# Mutating a minibinder against a bacterial thiol peroxidase

The target is a bacterial thiol peroxidase.

Target sequence: MKVNFKGSPVAISEAIKLGDSIKDTKVVGKDLSVINLNEDAIIVSVPSIDTGVCAKEAREFNVKANKLGMKVYVVSMDLPFAFARFCTAEGLENIIPVSDFRYGEFVKNYGCRIQEGALEGLTTRAVFVQKGGKIVYSEVCAEITELPNFDALEKALA

Starting binder sequence: SEAYARRYVNRMVEGFAPNFTIEELEFDIEESRTAIRKLERMIREDDDEEENRYRRRELLAAKLMLAEYKKLLAKKKAEAAAQ

Co-folded model of the target and the binder:
């Protein structure tokens, strides 16, 4: 499937779809602990946690996480040590950055791998919600550099 | 594999790292050192060879990133001193 990067089309691996069952997916947290993405949560895929778009995105998700009582995992290919500056940002206590670098299981099970161009090998911008072992919301952003549709997410979770 | 780690580092250094400030680089260098020491300890103390294969690749990536961050920091400090 294709999305845009700054208006130019790029191929991505096919994303997990609404209604699909999730699989055990190992990712690595800031403290190098291994985390399985198998609980009810909001799953946010980003190319890198070090972008300005990610900072705006994280603030919006932190507010939603508080309101809904749900964890938010931010998945990227960043190495875990790169999460420390992100985690010191004020007001982001509900956001858990995790890395797919070690096992590659997120891109295997959820897709979202950018297949070509300057961002090849990184994860595209996407939002999933998983409940009861299934995907109940799925958005792959049409433009990698733009924020996801928070209004649609909020309506889907109401 | 070692090639996977090197491709990752090249991607991140070319795409994202040039925009980091001196302070951000200094912070990330120290965090990378801490992560390297922790990975080395985990590899030494754990006899799970499959997990250690993953940890060694991650360790290599962290060491390569550290080396690139040090080069970039030196470049940014030199640029600041010339102003």
């Amino acid at each position: 499937m294709k999305v845009n990067f700054k208006g130019s089309p790029v191929a991505i691996s096919e994303a997990i779809k609404l209604g699909d069952s999730i699989k055990d997916t190992k990712v690595v947290g800031k403290d190098l602990s291994v985390i399985n993405l198998n609980e009810d949560a909001i799953i946010v895929s980003v190319p890198s946690i070090d972008t300005g778009v990610c900072a705006k995105e994280a603030r919006e998700f932190n507010v939603k996480a508080n309101k809904l009582g749900m964890k938010v995992y931010v998945v990227s290919m960043d190495l875990p040590f790169a999460f420390a500056r992100f985690c010191t940002a004020e007001g982001l206590e509900n956001i858990i950055p995790v890395s797919d670098f070690r096992y590659g299981e997120f891109v295997k099970n959820y897709g979202c791998r950018i297949q070509e161009g300057a961002l090849e090998g990184l994860t595209t911008r996407a939002v999933f919600v998983q409940k009861g072992g299934k995907i109940v919301y799925s958005e792959v952003c049409a433009e990698i550099t733009e924020l996801p549709n928070f209004d649609a997410l909020e309506k889907a979770l109401a | 594999s070692e090639a996977y780690a090197r491709r990752y580092v090249n991607r991140m250094v070319e795409g994202f790292a040039p925009n980091f400030t001196i302070e951000e680089l200094e912070f990330d260098i120290e965090e990378s050192r801490t992560a390297i020491r922790k990975l080395e300890r985990m590899i030494r103390e754990d006899d799970d060879e499959e997990e250690n294969r993953y940890r060694r690749r991650e360790l290599l990536a962290a060491k390569l990133m550290l080396a690139e961050y040090k080069k970039l920091l030196a470049k940014k400090k030199a640029e600041a001193a010339a102003q």

Nothing here is measured at the bench: every structure and every outcome is a computer prediction.

## Round 1: arginine 11 to glutamate, serine 32 to asparagine

On the binder's first helix, Arg11 forms a salt bridge with target Glu120, hydrogen bonds to the backbone of Ala118 and Glu120, and lies against Leu119 and Leu122. Binder Ser32, on the second helix, touches target Phe81. What happens if we change arginine 11 to glutamate and serine 32 to asparagine?

The result is a predicted loss, so the starting design remains the parent, the design we build on. Asn32 still meets Phe81, but Glu11 only grazes Glu120, and binder Tyr4 loses its hydrogen bond to the backbone of target Phe101. Placing an acid beside an acid is a plausible cause, though the two mutations are not separated.

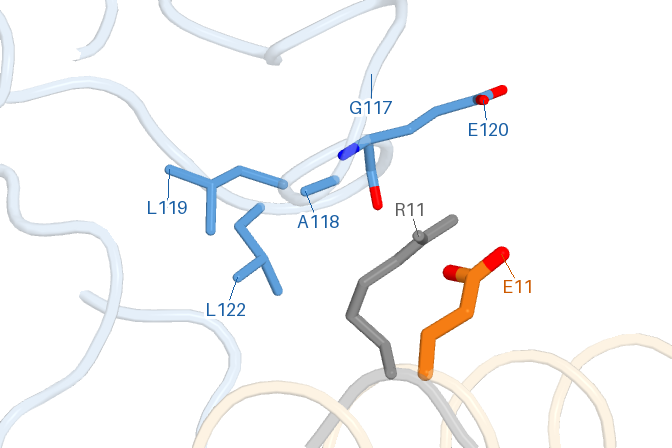
Arginine 11 to glutamate near target Leu119, Glu120 and Leu122, with the old side chain gray, the new one orange and target residues blue. Throughout, dashed lines are the polar contacts of just the one model drawn; the description keeps to bonds found in a majority of the models.

## Round 2: serine 32 to valine

Binder Ser32 sets a small polar group against the ring of target Phe81. Does it matter if we change serine 32 to valine?

The prediction hardly moves, and the parent keeps serine. Valine touches the same ring and finds no other partner, which suggests that a little more hydrophobic surface adds little here.

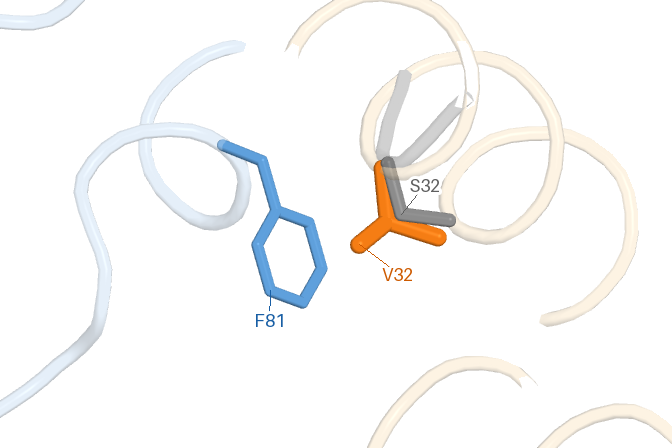
Serine 32 to valine beside target Phe81.

## Round 3: methionine 65 to leucine

Binder Met65 reaches target Phe81 from the third helix. What comes of changing methionine 65 to leucine, a flexible chain for a branched one?

The modelled interaction stays about level, and the mutation is not kept. Leucine also rests on Phe81, so either hydrophobic side chain appears able to cover the ring.

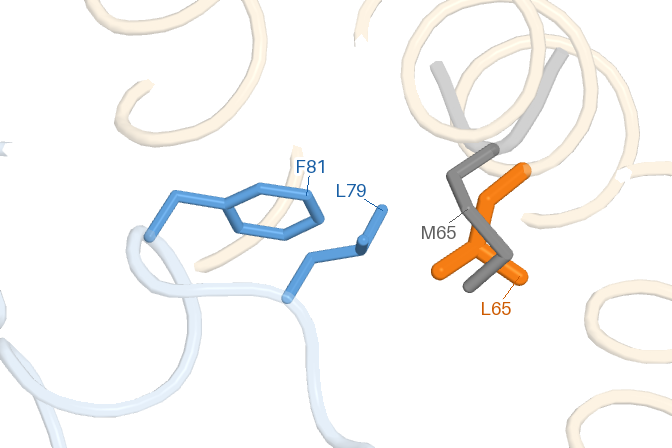
Methionine 65 to leucine, with target Leu79 and Phe81.

## Round 4: aspartate 28 to glutamate, glutamate 51 to tyrosine

Asp28, on the binder's second helix, pairs with target Arg85. Glu51, on the third, forms a salt bridge with target Arg102 and a hydrogen bond with Tyr103. How does the design respond to changing aspartate 28 to glutamate and glutamate 51 to tyrosine?

This is expected to hurt badly, and the parent stands. The binder can no longer be placed reliably on the target, so there are no new contacts to read. Tyrosine cannot replace the charge facing Arg102, and a longer acid might fit Arg85 poorly. Either or both could be responsible.

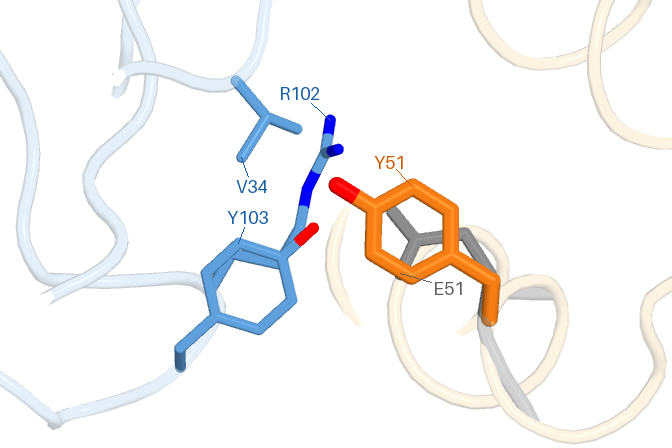
Glutamate 51 to tyrosine, overlaid on the parent's pose near target Arg102 and Tyr103.

## Round 5: phenylalanine 20 to tyrosine

In the loop after the binder's first helix, Phe20 leans on target Asp50. What does the added hydroxyl do when we change phenylalanine 20 to tyrosine?

Predicted binding is essentially unchanged, so phenylalanine stays. Tyr20 preserves the contact and adds a hydrogen bond to Asp50. That bond may merely replace ones that both groups would otherwise make with water.

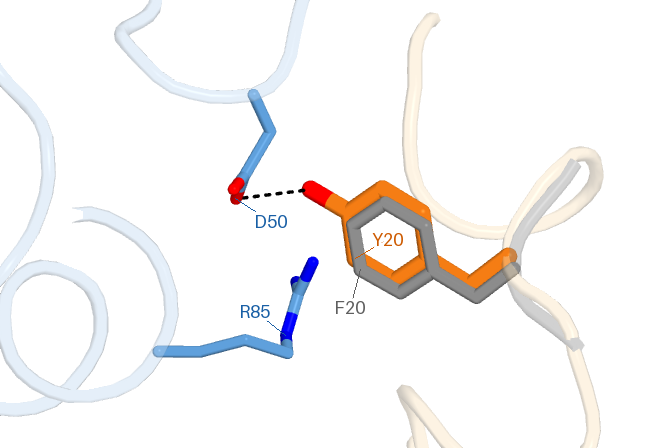
Phenylalanine 20 to tyrosine, with target Asp50 and Arg85.

## Round 6: phenylalanine 20 to glutamate

Now take that same binder ring beside target Asp50 and change phenylalanine 20 to glutamate. Which way does the prediction go?

The modelled interaction gets weaker, and we keep the parent. Glu20 gains a salt bridge to target Arg85 but sits close to the negative Asp50, while binder Glu31 loses touch with target Phe81. Both neutral rings are tolerated here, so repulsion and lost packing probably outweigh the new bridge.

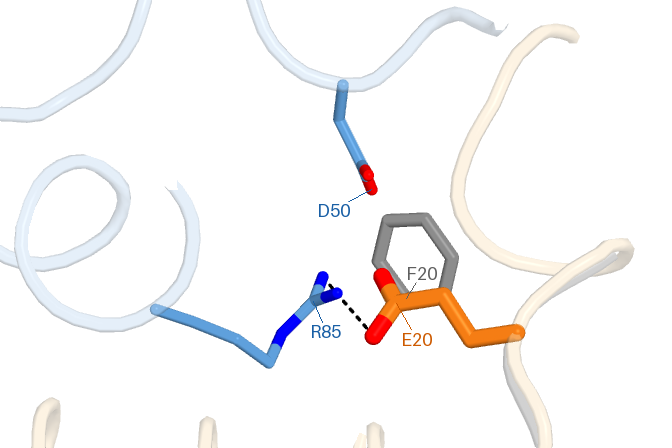
Phenylalanine 20 to glutamate near target Asp50 and Arg85.

## Round 7: arginine 11 to tyrosine

Binder Arg11 offers charge, hydrogen bonds and a long hydrocarbon stem to the target loop around Glu120. What follows from changing arginine 11 to tyrosine?

A large predicted loss follows, and arginine stays. The ring lies against target Ala118, Leu119 and Leu122, but the salt bridge and backbone hydrogen bonds are gone. Neighbouring contacts shift too: binder Phe16 leaves target Leu122, and binder Tyr8 gains a hydrogen bond to target Asp78. As glutamate also suggested, this loop seems to suit a flexible, positive hydrogen bond donor.

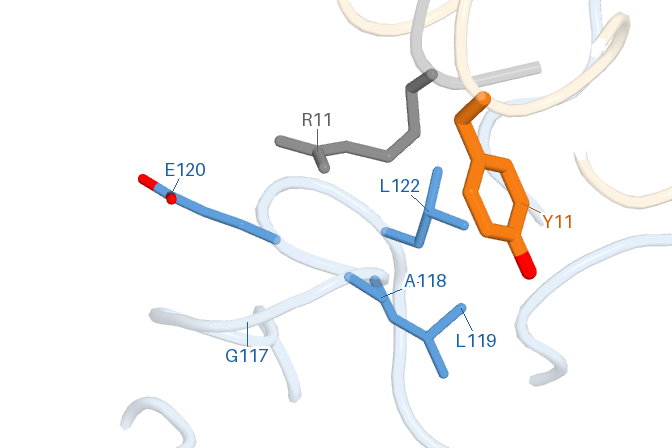
Arginine 11 to tyrosine beside target Ala118, Leu119, Glu120 and Leu122.

## Round 8: glutamate 24 to arginine, glutamate 58 to lysine

Glu24, on the binder's second helix, forms a salt bridge with target Arg85. Glu58, on the third, bridges to target Arg102 and touches Phe101. What if we change glutamate 24 to arginine and glutamate 58 to lysine?

The modelled interaction gets far weaker, and neither mutation is kept. No dependable arrangement of the complex emerges. Each mutation puts a positive charge where an acid faced a target arginine, so repulsion is likely, but this round cannot divide the blame.

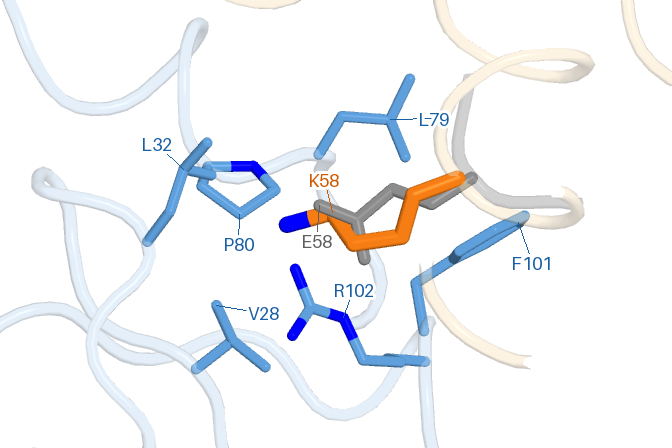
Glutamate 58 to lysine, superimposed on the parent's pose by target Phe101 and Arg102.

## Round 9: tyrosine 54 to aspartate

Tyr54, on the binder's third helix, lies across target Arg102 and Tyr103. How does the design fare when we change tyrosine 54 to aspartate?

It fares about the same in the prediction, and the parent carries on. Asp54 still touches Arg102, without forming a salt bridge, and no longer reaches Tyr103. The ring's contact with Tyr103 therefore looks dispensable.

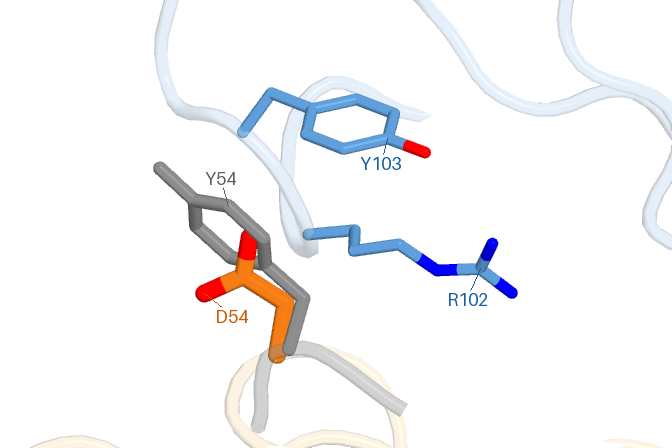
Tyrosine 54 to aspartate, with target Arg102 and Tyr103.

## Round 10: arginine 11 to lysine, alanine 62 to asparagine

Binder Arg11 holds target Glu120 by both side chain and backbone, whereas Ala62, on the binder's third helix, only brushes target Leu79 and Phe81. What should we expect from changing arginine 11 to lysine and alanine 62 to asparagine?

Together they give a predicted gain, and this variant becomes the parent. Lys11 keeps the hydrogen bond to the Glu120 backbone and touches Glu120 and Leu122, though the salt bridge and the bond to target Ala118 disappear. Asn62 remains at the fringe. Lysine fits the apparent preference for a flexible, positive donor, but the contacts do not explain the gain, and neither mutation can claim it alone.

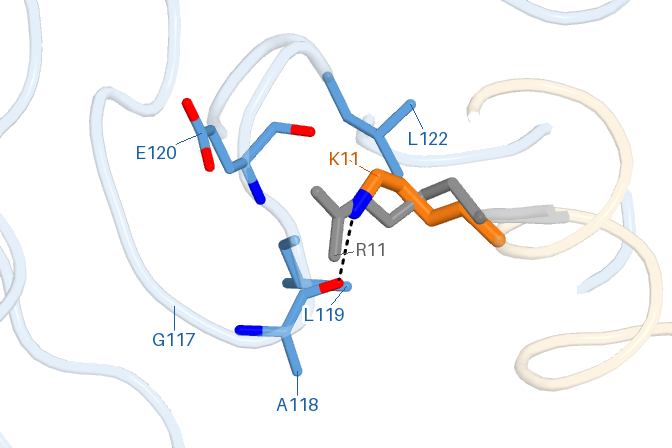
Arginine 11 to lysine near target Leu119, Glu120 and Leu122.

## Round 11: glutamate 58 to isoleucine

In the new parent, binder Glu58 nestles against target Phe101 and Arg102 and pairs with the arginine's charge. What is the effect of changing glutamate 58 to isoleucine?

Predicted binding falls sharply, so glutamate stays. The binder's position on the target becomes uncertain. Isoleucine could in principle suit a phenyl ring, but it offers Arg102 no countercharge, which may be the decisive loss.

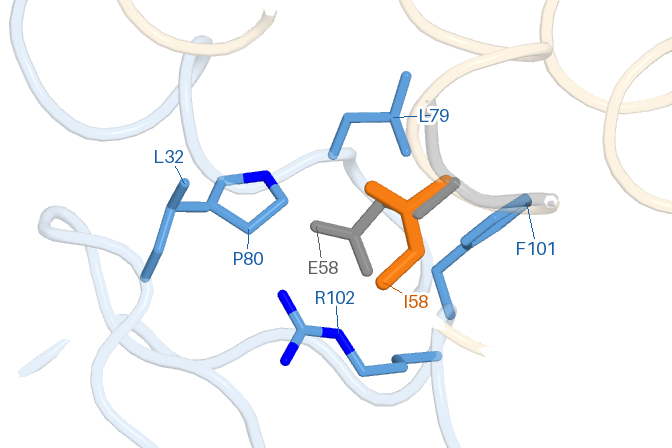
Glutamate 58 to isoleucine, laid over the parent's pose near target Leu79, Phe101 and Arg102.

## Round 12: glutamate 24 to histidine

Binder Glu24 still lies along target Arg85 in a salt bridge. Where does changing glutamate 24 to histidine, polar but mostly uncharged, take us?

It brings a large predicted loss and is set aside. The model finds no trustworthy placement for this variant. The likely lesson is that polarity alone cannot stand in for a negative charge opposite Arg85.

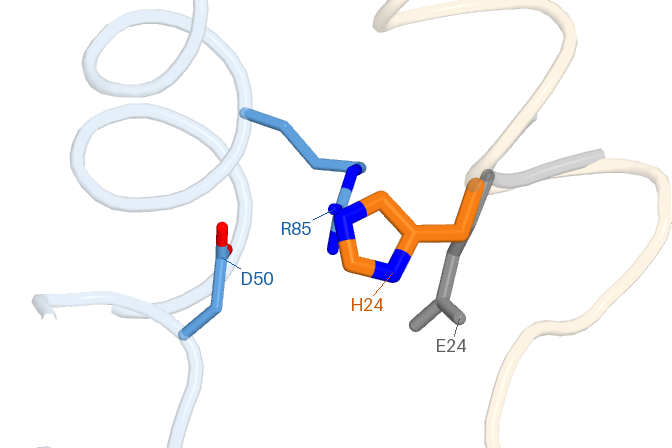
Glutamate 24 to histidine, overlaid on the parent's pose with target Asp50 and Arg85.

## Round 13: glutamate 24 to arginine

The target's acidic Asp50 lies near the pair formed by binder Glu24 and target Arg85. What happens when we change glutamate 24 to arginine, this time by itself?

The modelled interaction becomes much weaker, and the parent is retained. Arg24 does form a salt bridge with Asp50, but it also presses against the positive Arg85. Binder Phe20 loses its contact with Asp50, and binder Lys38 its hydrogen bond to the backbone of target Asp31. Taken with histidine, this suggests that the pairing with Arg85 is what counts at this position.

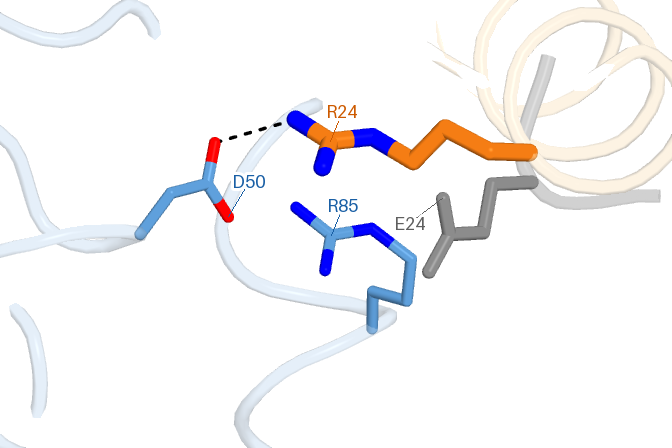
Glutamate 24 to arginine beside target Asp50 and Arg85.

## Round 14: tyrosine 4 to methionine, serine 32 to tryptophan

Tyr4, on the binder's first helix, rests on target Phe101, and binder Ser32 on target Phe81. How do things stand after changing tyrosine 4 to methionine and serine 32 to tryptophan?

The pair is expected to hurt a great deal and is dropped. Met4 has no lasting contact with the target. Trp32 spreads over target Leu79, Phe81 and Ala82, while binder Glu31, Met65 and Tyr69 all lose Phe81. The bulky ring may crowd them out where the smaller valine did not, although losing Tyr4 could also contribute.

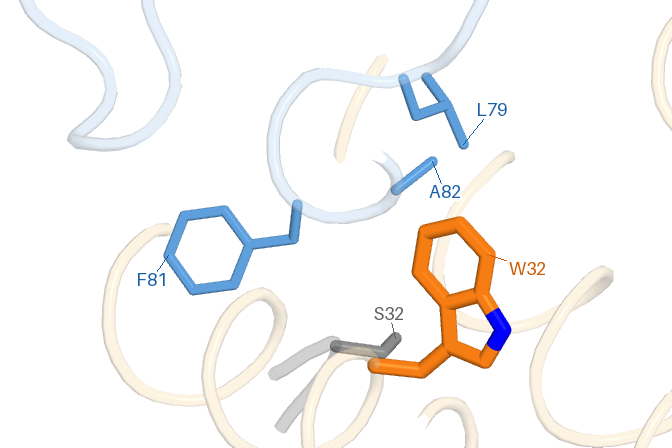
Serine 32 to tryptophan, with target Leu79, Phe81 and Ala82.

## Round 15: proline 18 to glutamate

Pro18 sits at the end of the binder's first helix and makes no persistent contact with the target. What, if anything, comes of changing proline 18 to glutamate?

The modelled interaction gets stronger, and the variant becomes the parent. Glu18 has no stable target partner either, but binder Lys11 now touches target Leu119. Proline constrains the backbone and lacks an amide hydrogen, so replacing it may let the helix settle differently. That is an inference, since no direct contact explains the gain.

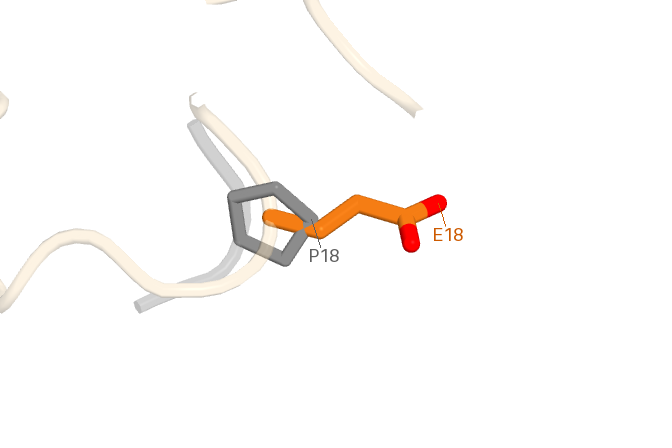
Proline 18 to glutamate, with no target residue near enough to be drawn.

## Round 16: glutamate 58 to tryptophan

Binder Glu58 continues to touch target Phe101 and bridge to Arg102. Aromatic rings can stack with both kinds of residue, so what does changing glutamate 58 to tryptophan do?

The predicted loss is large, and the parent stays. The model cannot settle on how the two proteins meet. Bulk may play a part, but tryptophan, isoleucine and the lysine of round 8 all remove the acid, which points to the bridge with Arg102.

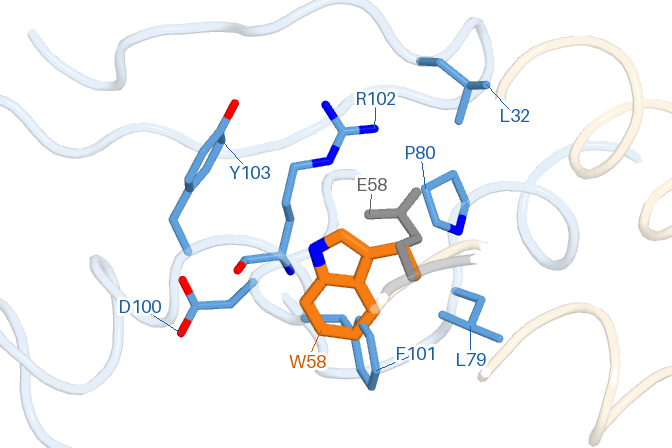
Glutamate 58 to tryptophan, superimposed on the parent's pose near target Phe101, Arg102 and Tyr103.

## The resulting design

The best design by prediction is the one from round 15. It carries arginine 11 to lysine, proline 18 to glutamate and alanine 62 to asparagine. Its interface is modelled with confidence, and it shows a predicted gain over the start.

Final binder sequence: SEAYARRYVNKMVEGFAENFTIEELEFDIEESRTAIRKLERMIREDDDEEENRYRRRELLANKLMLAEYKKLLAKKKAEAAAQ

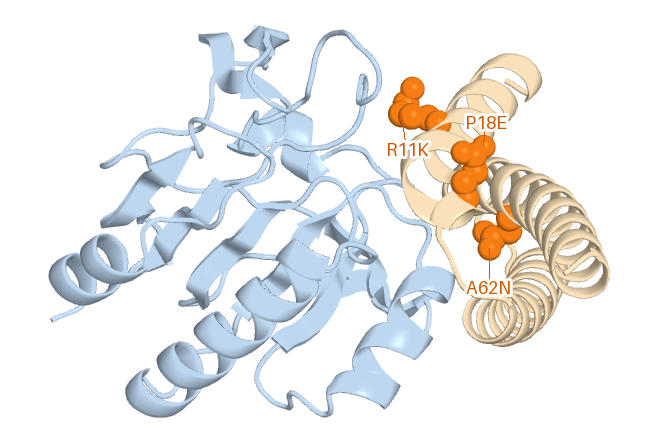
The whole final complex, with the target pale blue, the binder pale orange and the side chains that differ from the start as orange spheres.

## What does this target want from a binder?

Above all, the predictions favor acids facing the target's arginines: binder Glu24 at Arg85 and binder Glu58 at Arg102. Binder Asp28 and Glu51 join those same pairings, though they are tested only together. At binder position 11, the favored side chain is flexible, positive and able to hydrogen bond to the backbone of target Glu120.

Around target Phe81, the predictions accept serine or valine at binder position 32 and methionine or leucine at 65. They favor a neutral ring at binder position 20, beside target Asp50, and glutamate over proline at binder position 18, while position 54 can do without its ring. Binder Tyr8, Phe16, Leu39 and Met42 also line the modelled interface, but their importance is untested.

The predictions argue against removing or reversing the charges at binder positions 24 and 58, placing an acid at 20, or putting tyrosine at 11. Less certainly, because the evidence comes from paired mutations, they also disfavor an acid at 11 and a bulky ring at 32.